Redesigning a nanobody against a bacterial HMA domain-containing protein

The target is a bacterial HMA domain-containing protein: MDENCHIEPAQKNATVEERQTMDTVVLTVWGMGCPNCAARVRNSLLSLYGVIEAYVDHVFGMAQVVFNPELATVEALLLAVARAGNDGRHEYGAQLLR

The starting nanobody, numbered sequentially along its chain: QVQLVESGGGSVQPGGSLRLSCVVSGYSVSDFNVGWFRQVPGKGLEWVSGIDGDNGNAYYADSVKGRFTISQDNAKNTVYLQMNSLKPEDTAMYYCAARDIRRPPRLENLYWGKGTQVTVSS

Predicted structure:
């Protein structure tokens, strides 16, 4: 399974609580070499409670995240990006843009 | 030494078109991945579109797919964003940003223009 390059995009239906307060940030993201890397990072971000939407582009190296800042911190978003590489084969990192 | 200058912003009615330019100086535009970002006052930055300077592959946010086209003219060292079917929601300050293809996308490796205003209103 680790040799399968295809990553299914996660789907998330944000809860009423998650949608109560919304903010958007852009992160720079490094370590992504292909569209499957973008999907891994996106899926990890979406798995975090408080994240409503995530868009990831591996070419420029960025993620755009819509989230409830009362439920998730920017630090948690950065950690979610890093955790997408916990398969032992990928190493991702992120910084808040600005 | 890299400088980016945006131009082409302005006011248009809904359904109208504008073409933004991002002129790169100091280095060849083909050495960079260039992206367009936009920001509405009081809201966060939003990614719009990007182009790979090496192979010319273009990428778009879902909100602009089919309406916006990013392109690159190496002879003029310029990246363009053709914006068609403009909506009031597209009103924002538009910024181009560039990252050397050989460098990781870290903050210190990004260069930014000063922005150009796009206003879409009746």
């Amino acid at each position: 399974m680790d040799e399968n390059c295809h990553i299914e995009p996660a789907q998330k239906n944000a809860t009423v609580e998650e949608r109560q307060t919304m903010d958007t940030v852009v992160l720079t993201v490094w370590g992504m070499g292909c569209p499957n890397c973008a999907a891994r990072v996106r899926n990890s971000l979406l798995s975090l409670y408080g994240v409503i939407e995530a868009y990831v582009d591996h070419v420029f190296g960025m993620a755009q995240v819509v989230f409830n800042p009362e439920l998730a911190t920017v630090e948690a978003l950065l950690l979610a990006v890093a955790r997408a590489g916990n398969d032992g084969r990928h190493e991702y990192g992120a910084q808040l843009l600005r | 030494q890299v400088q980016l200058v945006e131009s082409g912003g302005g006011s248009v009615q809904p359904g109208g078109s504008l073409r933004l330019s991002c002129v790169v100086s100091g280095y060849s535009v083909s050495d960079f991945n260039v992206g367009w970002f936009r920001q509405v006052p009081g809201k966060g930055l939003e990614w719009v579109s990007g182009i790979d300077g090496d192979n010319g592959n273009a990428y778009y946010a879902d909100s602009v797919k089919g309406r916006f086209t990013i392109s690159q003219d190496n002879a003029k060292n310029t990246v363009y964003l053709q914006m068609n079917s403009l909506k009031p929601e597209d009103t924002a300050m538009y910024y181009c940003a560039a990252r050397d293809i050989r460098r990781p996308p870290r903050l210190e490796n990004l260069y930014w223009g000063k922005g150009t205003q796009v206003t879409v209103s009746s």

All structures and binding outcomes here come from computational prediction, and none has been measured.

Q: What happens when the binder's CDR3 takes the swap L107I?

A: It is predicted to be tolerated, and the parent sequence stays. Like leucine, isoleucine lies against the target's Gln95 and Leu97 and hydrogen-bonds to Gln95 through its backbone. The two side chains are equally large and greasy, which probably makes them interchangeable here.

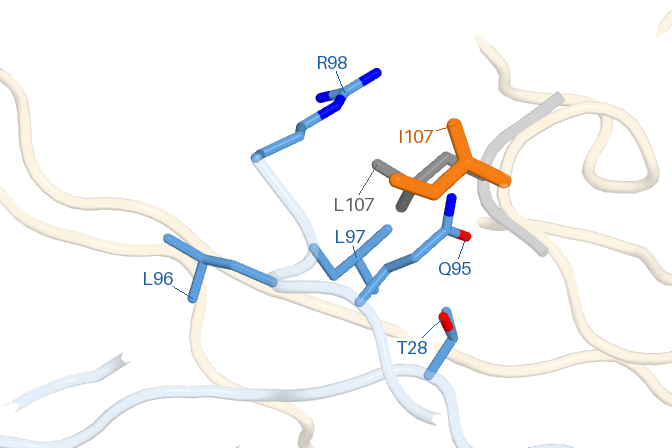
L107I near the target's Gln95 and Leu97, with the old side chain gray, the new one orange and target residues blue. The close-ups each come from a single predicted structure, whose polar contacts are dashed; the text follows the consensus of the predictions, so the two can differ.

Q: How does N33I, in CDR1, fare?

A: Predicted binding is about the same, so the swap is not kept. The binder's Asn33 touches the target's Phe60 and hydrogen-bonds to the backbone of Val59. Isoleucine gives up that bond but packs against both loop residues, perhaps an even trade.

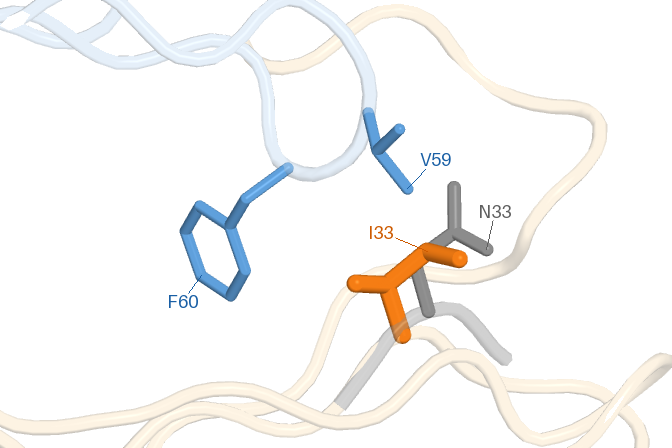
N33I beside the target's Val59 and Phe60.

Q: What about P105T and R106Q together in CDR3?

A: This candidate is predicted to bind worse. In the parent sequence, Pro105 rests on the target's Trp30 and Gly61 and makes a backbone hydrogen bond to Thr28, while Arg106 also leans on Trp30. The candidate cannot be placed reliably on the target. Losing proline's rigidity or arginine's long contact surface could be responsible.

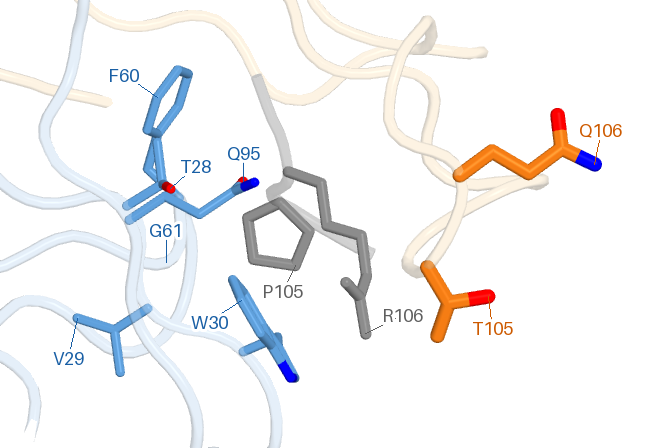
P105T and R106Q laid onto the parent's pose, near the target's Thr28, Trp30 and Gly61.

Q: Does Y59F, in CDR2, make a difference?

A: Predicted binding is essentially unchanged, and the parent sequence stands. The binder's Tyr59 packs against the target's Val59, whereas phenylalanine only grazes the target's Tyr55. The tyrosine's hydroxyl and its contact both seem dispensable.

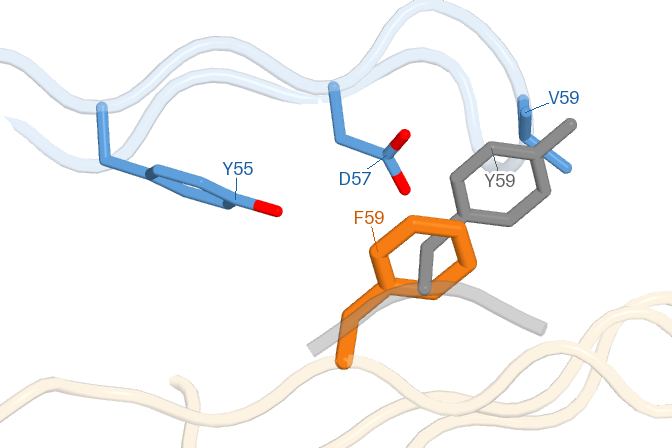
Y59F near the target's Tyr55, Asp57 and Val59.

Q: And Y59I at the same position?

A: It is predicted to improve binding greatly and becomes the parent sequence. Where tyrosine met the target's Val59, isoleucine meets Asp57 and Phe60. The binder's framework Tyr95 also gains contact with the target's Arg98. Meanwhile, the binder's Asn33 loses its hydrogen bond, Phe37 leaves Phe60, and Asp52 stops packing on Val59. Since phenylalanine brought no gain, a compact, branched side chain may let the surfaces settle together in a way neither ring allows.

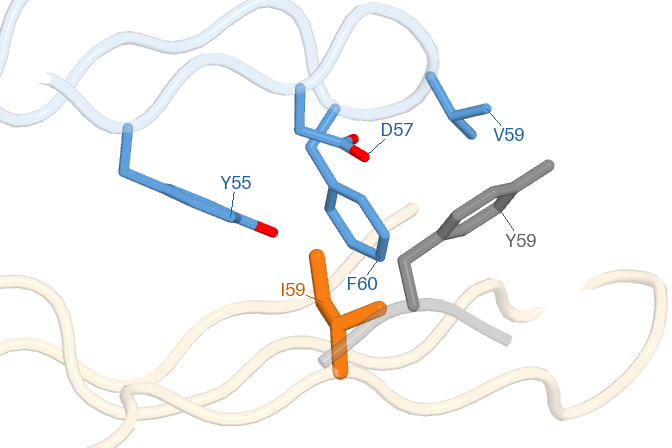
Y59I among the target's Asp57, Val59 and Phe60.

Q: With Ile59 in place, what does R106Y do in CDR3?

A: The candidate is predicted to bind more weakly. Tyrosine contacts the target's Trp30 just as arginine does, and the binder's Arg99 even gains a hydrogen bond to the backbone of Phe60. The contacts do not explain the decline, though arginine's positive charge may suit the tryptophan ring better.

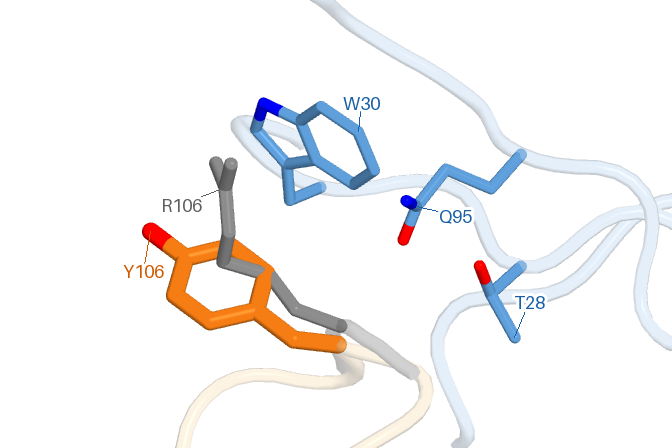
R106Y near the target's Thr28, Trp30 and Gln95.

Q: How does the binder respond to I51T in CDR2?

A: The swap is predicted to impair binding. Ile51 only brushes the target's Phe60, and threonine makes no lasting contact, although the binder's Phe37 and Arg99 now pack against Phe60. Isoleucine here usually faces a nanobody's core, so a smaller, polar residue might support CDR2 less well.

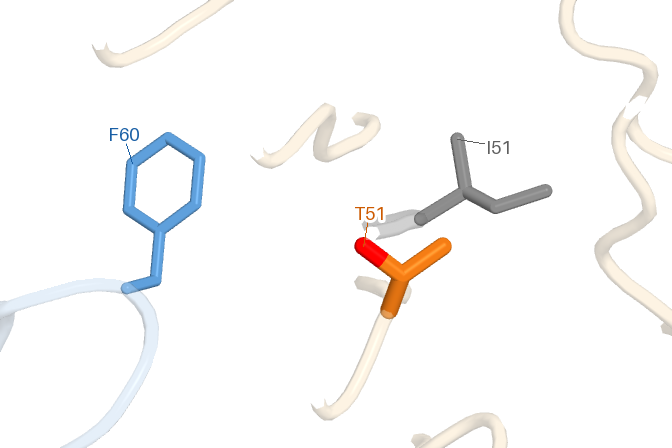
I51T near the target's Phe60.

Q: What comes of pairing G50A with N57A in CDR2?

A: The pair is far inferior by the computed score. The binder's Gly50 and Asn57 each lightly touch the target's Phe60, and neither alanine keeps a steady contact. Arg99 in CDR3 gains a hydrogen bond to Phe60's backbone. Such small differences hardly explain the drop. Both glycine and asparagine allow backbone shapes that alanine disfavors, so either swap might distort CDR2.

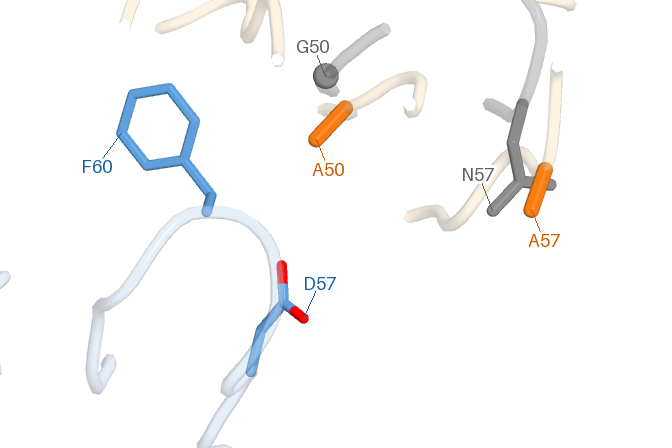
G50A and N57A near the target's Asp57 and Phe60.

Q: Back in CDR1, what is the effect of N33Y?

A: This candidate is predicted to bind more tightly and takes over as the parent sequence. Asn33, which lost its hydrogen bond when Ile59 arrived, touches only the target's Phe60. Tyrosine covers both Val59 and Phe60, and the binder's Arg99 gains a hydrogen bond to Phe60's backbone. A broad ring plausibly suits this hydrophobic loop. Isoleucine reached the same pair without benefit, but it is smaller and was tried while asparagine still had a bond to lose.

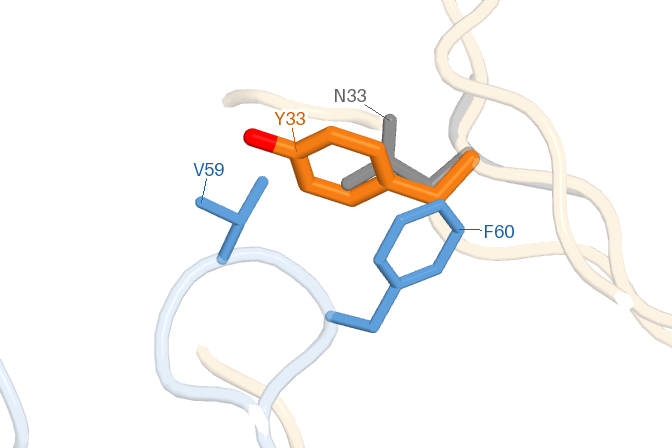
N33Y beside the target's Val59 and Phe60.

Q: How does L107I behave alongside Tyr33 and Ile59?

A: The prediction is again about level, and the swap is left out. Isoleucine keeps the backbone hydrogen bond and packing with the target's Gln95 but loses Leu97. The binder's Arg99 also drops its bond to the backbone of the target's Val59, apparently at little cost.

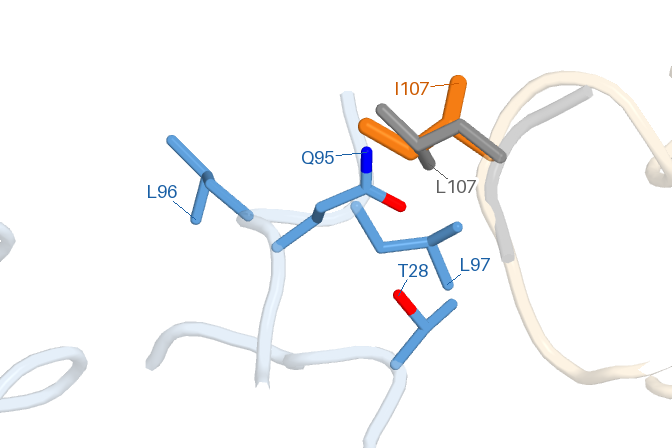
L107I near the target's Gln95, Leu96 and Leu97.

Q: What does D54S do in CDR2?

A: It is predicted to be neutral, leaving the parent sequence as it is. Neither aspartate nor serine holds a contact with the target, so the charge here probably matters little. The bond from the binder's Arg99 to the target's Val59 disappears in this candidate too.

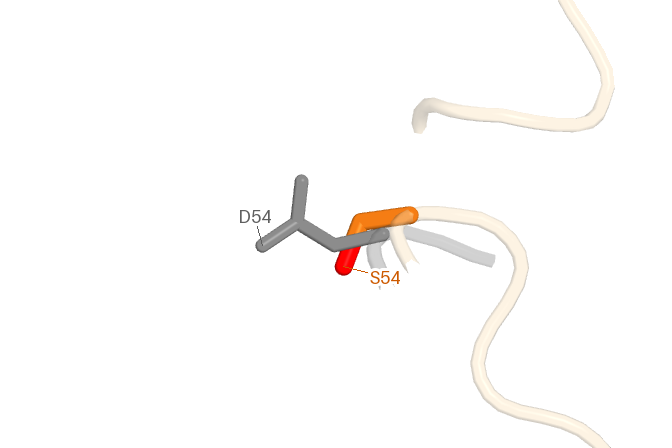
D54S, with no target residue close enough to draw.

Q: What if CDR3 receives P105D?

A: The swap is predicted to be severely damaging. Proline packs against the target's Trp30 and Gly61, with its backbone bonded to Thr28, while the aspartate candidate has no dependable binding position. A rigid, nonpolar ring likely both shapes CDR3 and fits this spot, where a carboxylate would be costly to bury.

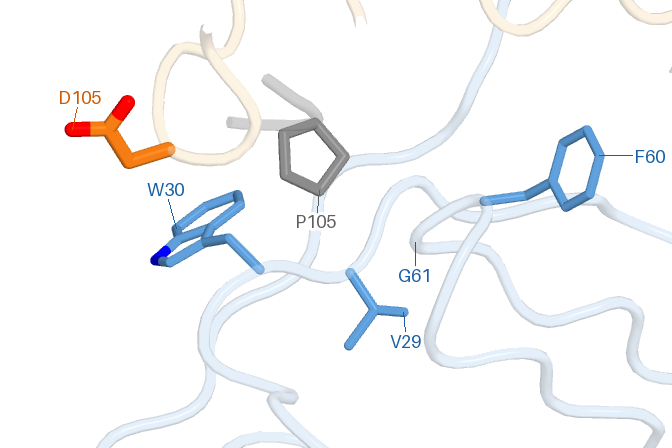
P105D laid onto the parent's pose, near the target's Trp30, Phe60 and Gly61.

Q: How does R99L, also in CDR3, turn out?

A: It is predicted to bind much worse. The binder's Arg99 hydrogen-bonds to the backbone of the target's Val59 and Phe60, and with leucine the model finds no convincing complex. Leucine's side chain cannot donate hydrogen bonds, so the loop's backbone may be left without a partner.

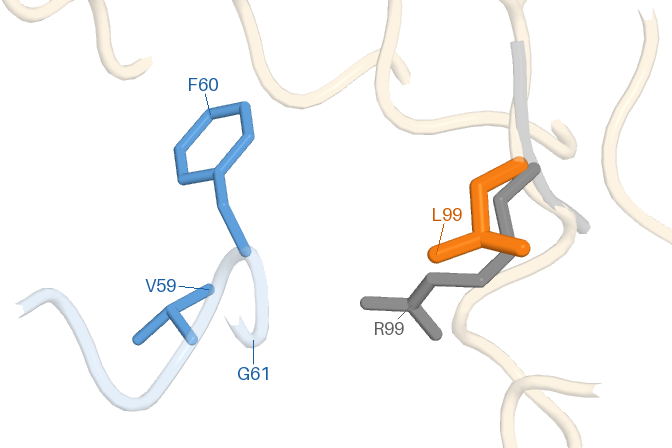
R99L laid onto the parent's pose, near the target's Val59, Phe60 and Gly61.

Q: What happens when L107I is combined with L110V in CDR3?

A: The combination is predicted to be advantageous, and both swaps enter the parent sequence. Ile107 keeps leucine's contacts with the target's Gln95 and Leu97. The shorter Val110 retains Leu97 but lets go of Thr28. In the binder's framework, Lys43 gains a hydrogen bond to the backbone of the target's Met22, and Leu45 reaches Val26, while Arg99 in CDR3 loses its bond to Val59. Because L107I alone was neutral, the gain seems to need Val110, alone or with Ile107. Less bulk there may let the framework draw closer.

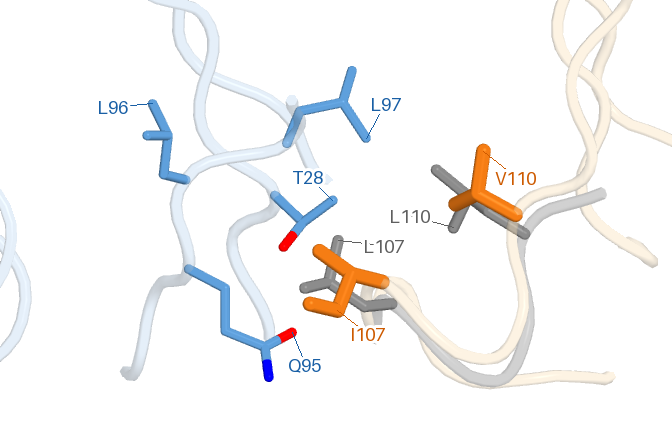
L107I and L110V near the target's Thr28, Gln95 and Leu97.

Q: What about D52E in CDR2 with R106P in CDR3?

A: Together they are predicted to impair binding sharply. The binder's Asp52 only skims the target's Val59 and Phe60, and Arg106 lies on Trp30. With both replaced, no trustworthy arrangement emerges. Proline could bend CDR3, or the longer glutamate could crowd the hydrophobic loop, but their effects cannot be separated.

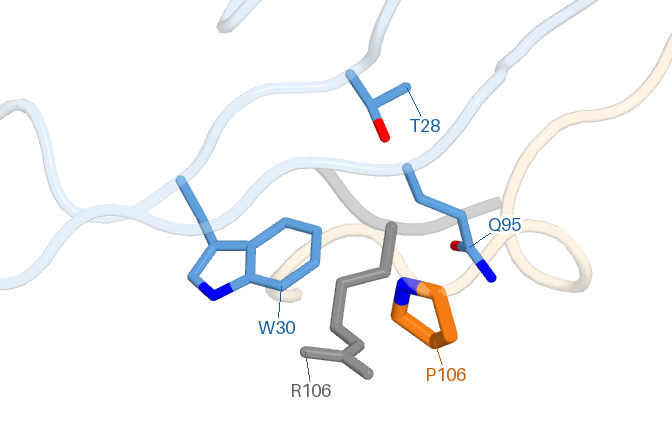
R106P near the target's Thr28, Trp30 and Gln95.

Q: How do R106L and I107L, neighbors in CDR3, fare together?

A: This candidate is inferior by the computed score. Leu106 still touches the target's Trp30, and Leu107 preserves the contacts with Gln95 and Leu97, so the contacts give no explanation. Earlier results cast suspicion on losing arginine, but Leu107 might also pair less well with Val110.

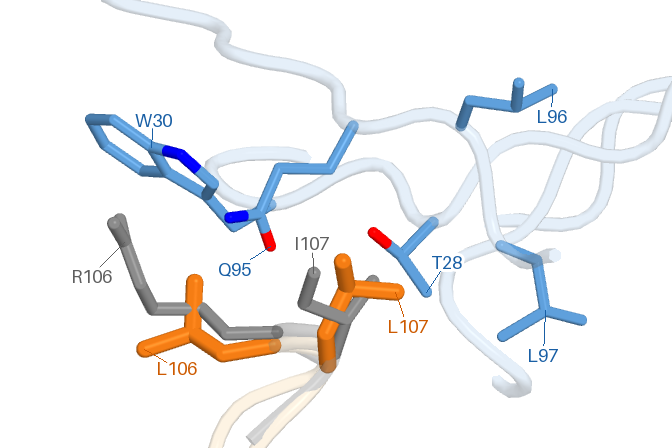
I107L and R106L near the target's Trp30, Gln95 and Leu97.

Q: What does R99Y do in CDR3?

A: The candidate is predicted to bind far more weakly. In the parent sequence, Arg99 hydrogen-bonds to the backbone of the target's Phe60, and with tyrosine the binder's placement becomes uncertain. Tyrosine can donate a hydrogen bond, yet it fares badly, as leucine did, suggesting that arginine's reach, flexibility or charge matters.

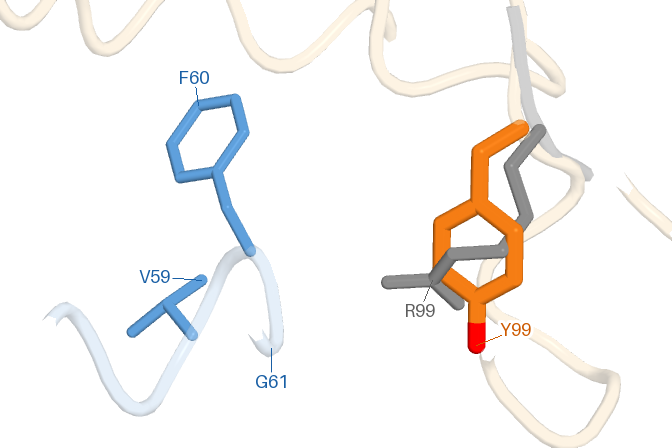
R99Y laid onto the parent's pose, near the target's Val59, Phe60 and Gly61.

The best design carries N33Y, Y59I, L107I and L110V. It has a confidently modelled interface and is predicted to bind far better than the starting nanobody.

Its sequence is: QVQLVESGGGSVQPGGSLRLSCVVSGYSVSDFYVGWFRQVPGKGLEWVSGIDGDNGNAIYADSVKGRFTISQDNAKNTVYLQMNSLKPEDTAMYYCAARDIRRPPRIENVYWGKGTQVTVSS

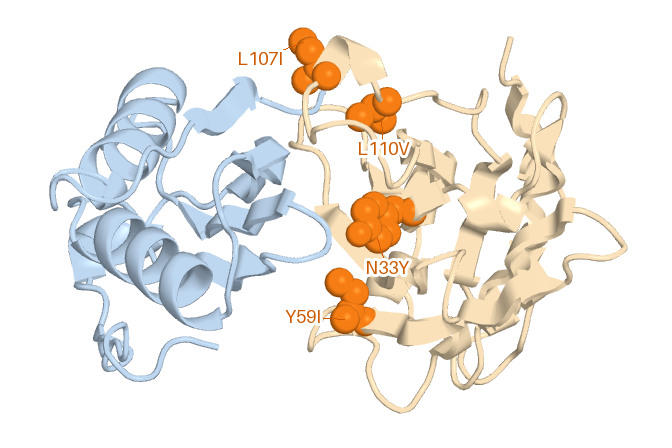
The final complex, with the target pale blue, the binder pale orange and the side chains changed from the start as orange spheres.

For this target, the predictions favor covering the Val59 and Phe60 loop with an aromatic ring at binder position 33 and a compact, branched hydrophobic residue at 59, while Arg99 bonds to the loop's backbone. At the target's Trp30, they favor the binder's rigid Pro105 followed by Arg106. Around the target's Gln95 and Leu97, they favor aliphatic side chains, with isoleucine at binder position 107 paired with the small valine at 110.

The framework shares the modelled interface, although these positions were never varied. The binder's Phe37, Leu45 and Trp112 surround the target's Leu97, Trp47 lies on Tyr55 and Met62, and Tyr95 meets Arg98.

The predictions argue against replacing the binder's Arg99 or Arg106, putting aspartate at 105 or threonine at 51, and changing Gly50 and Asn57 together to alanine. Even residues that hardly touch the target can matter to predicted binding, possibly by holding the loops in shape.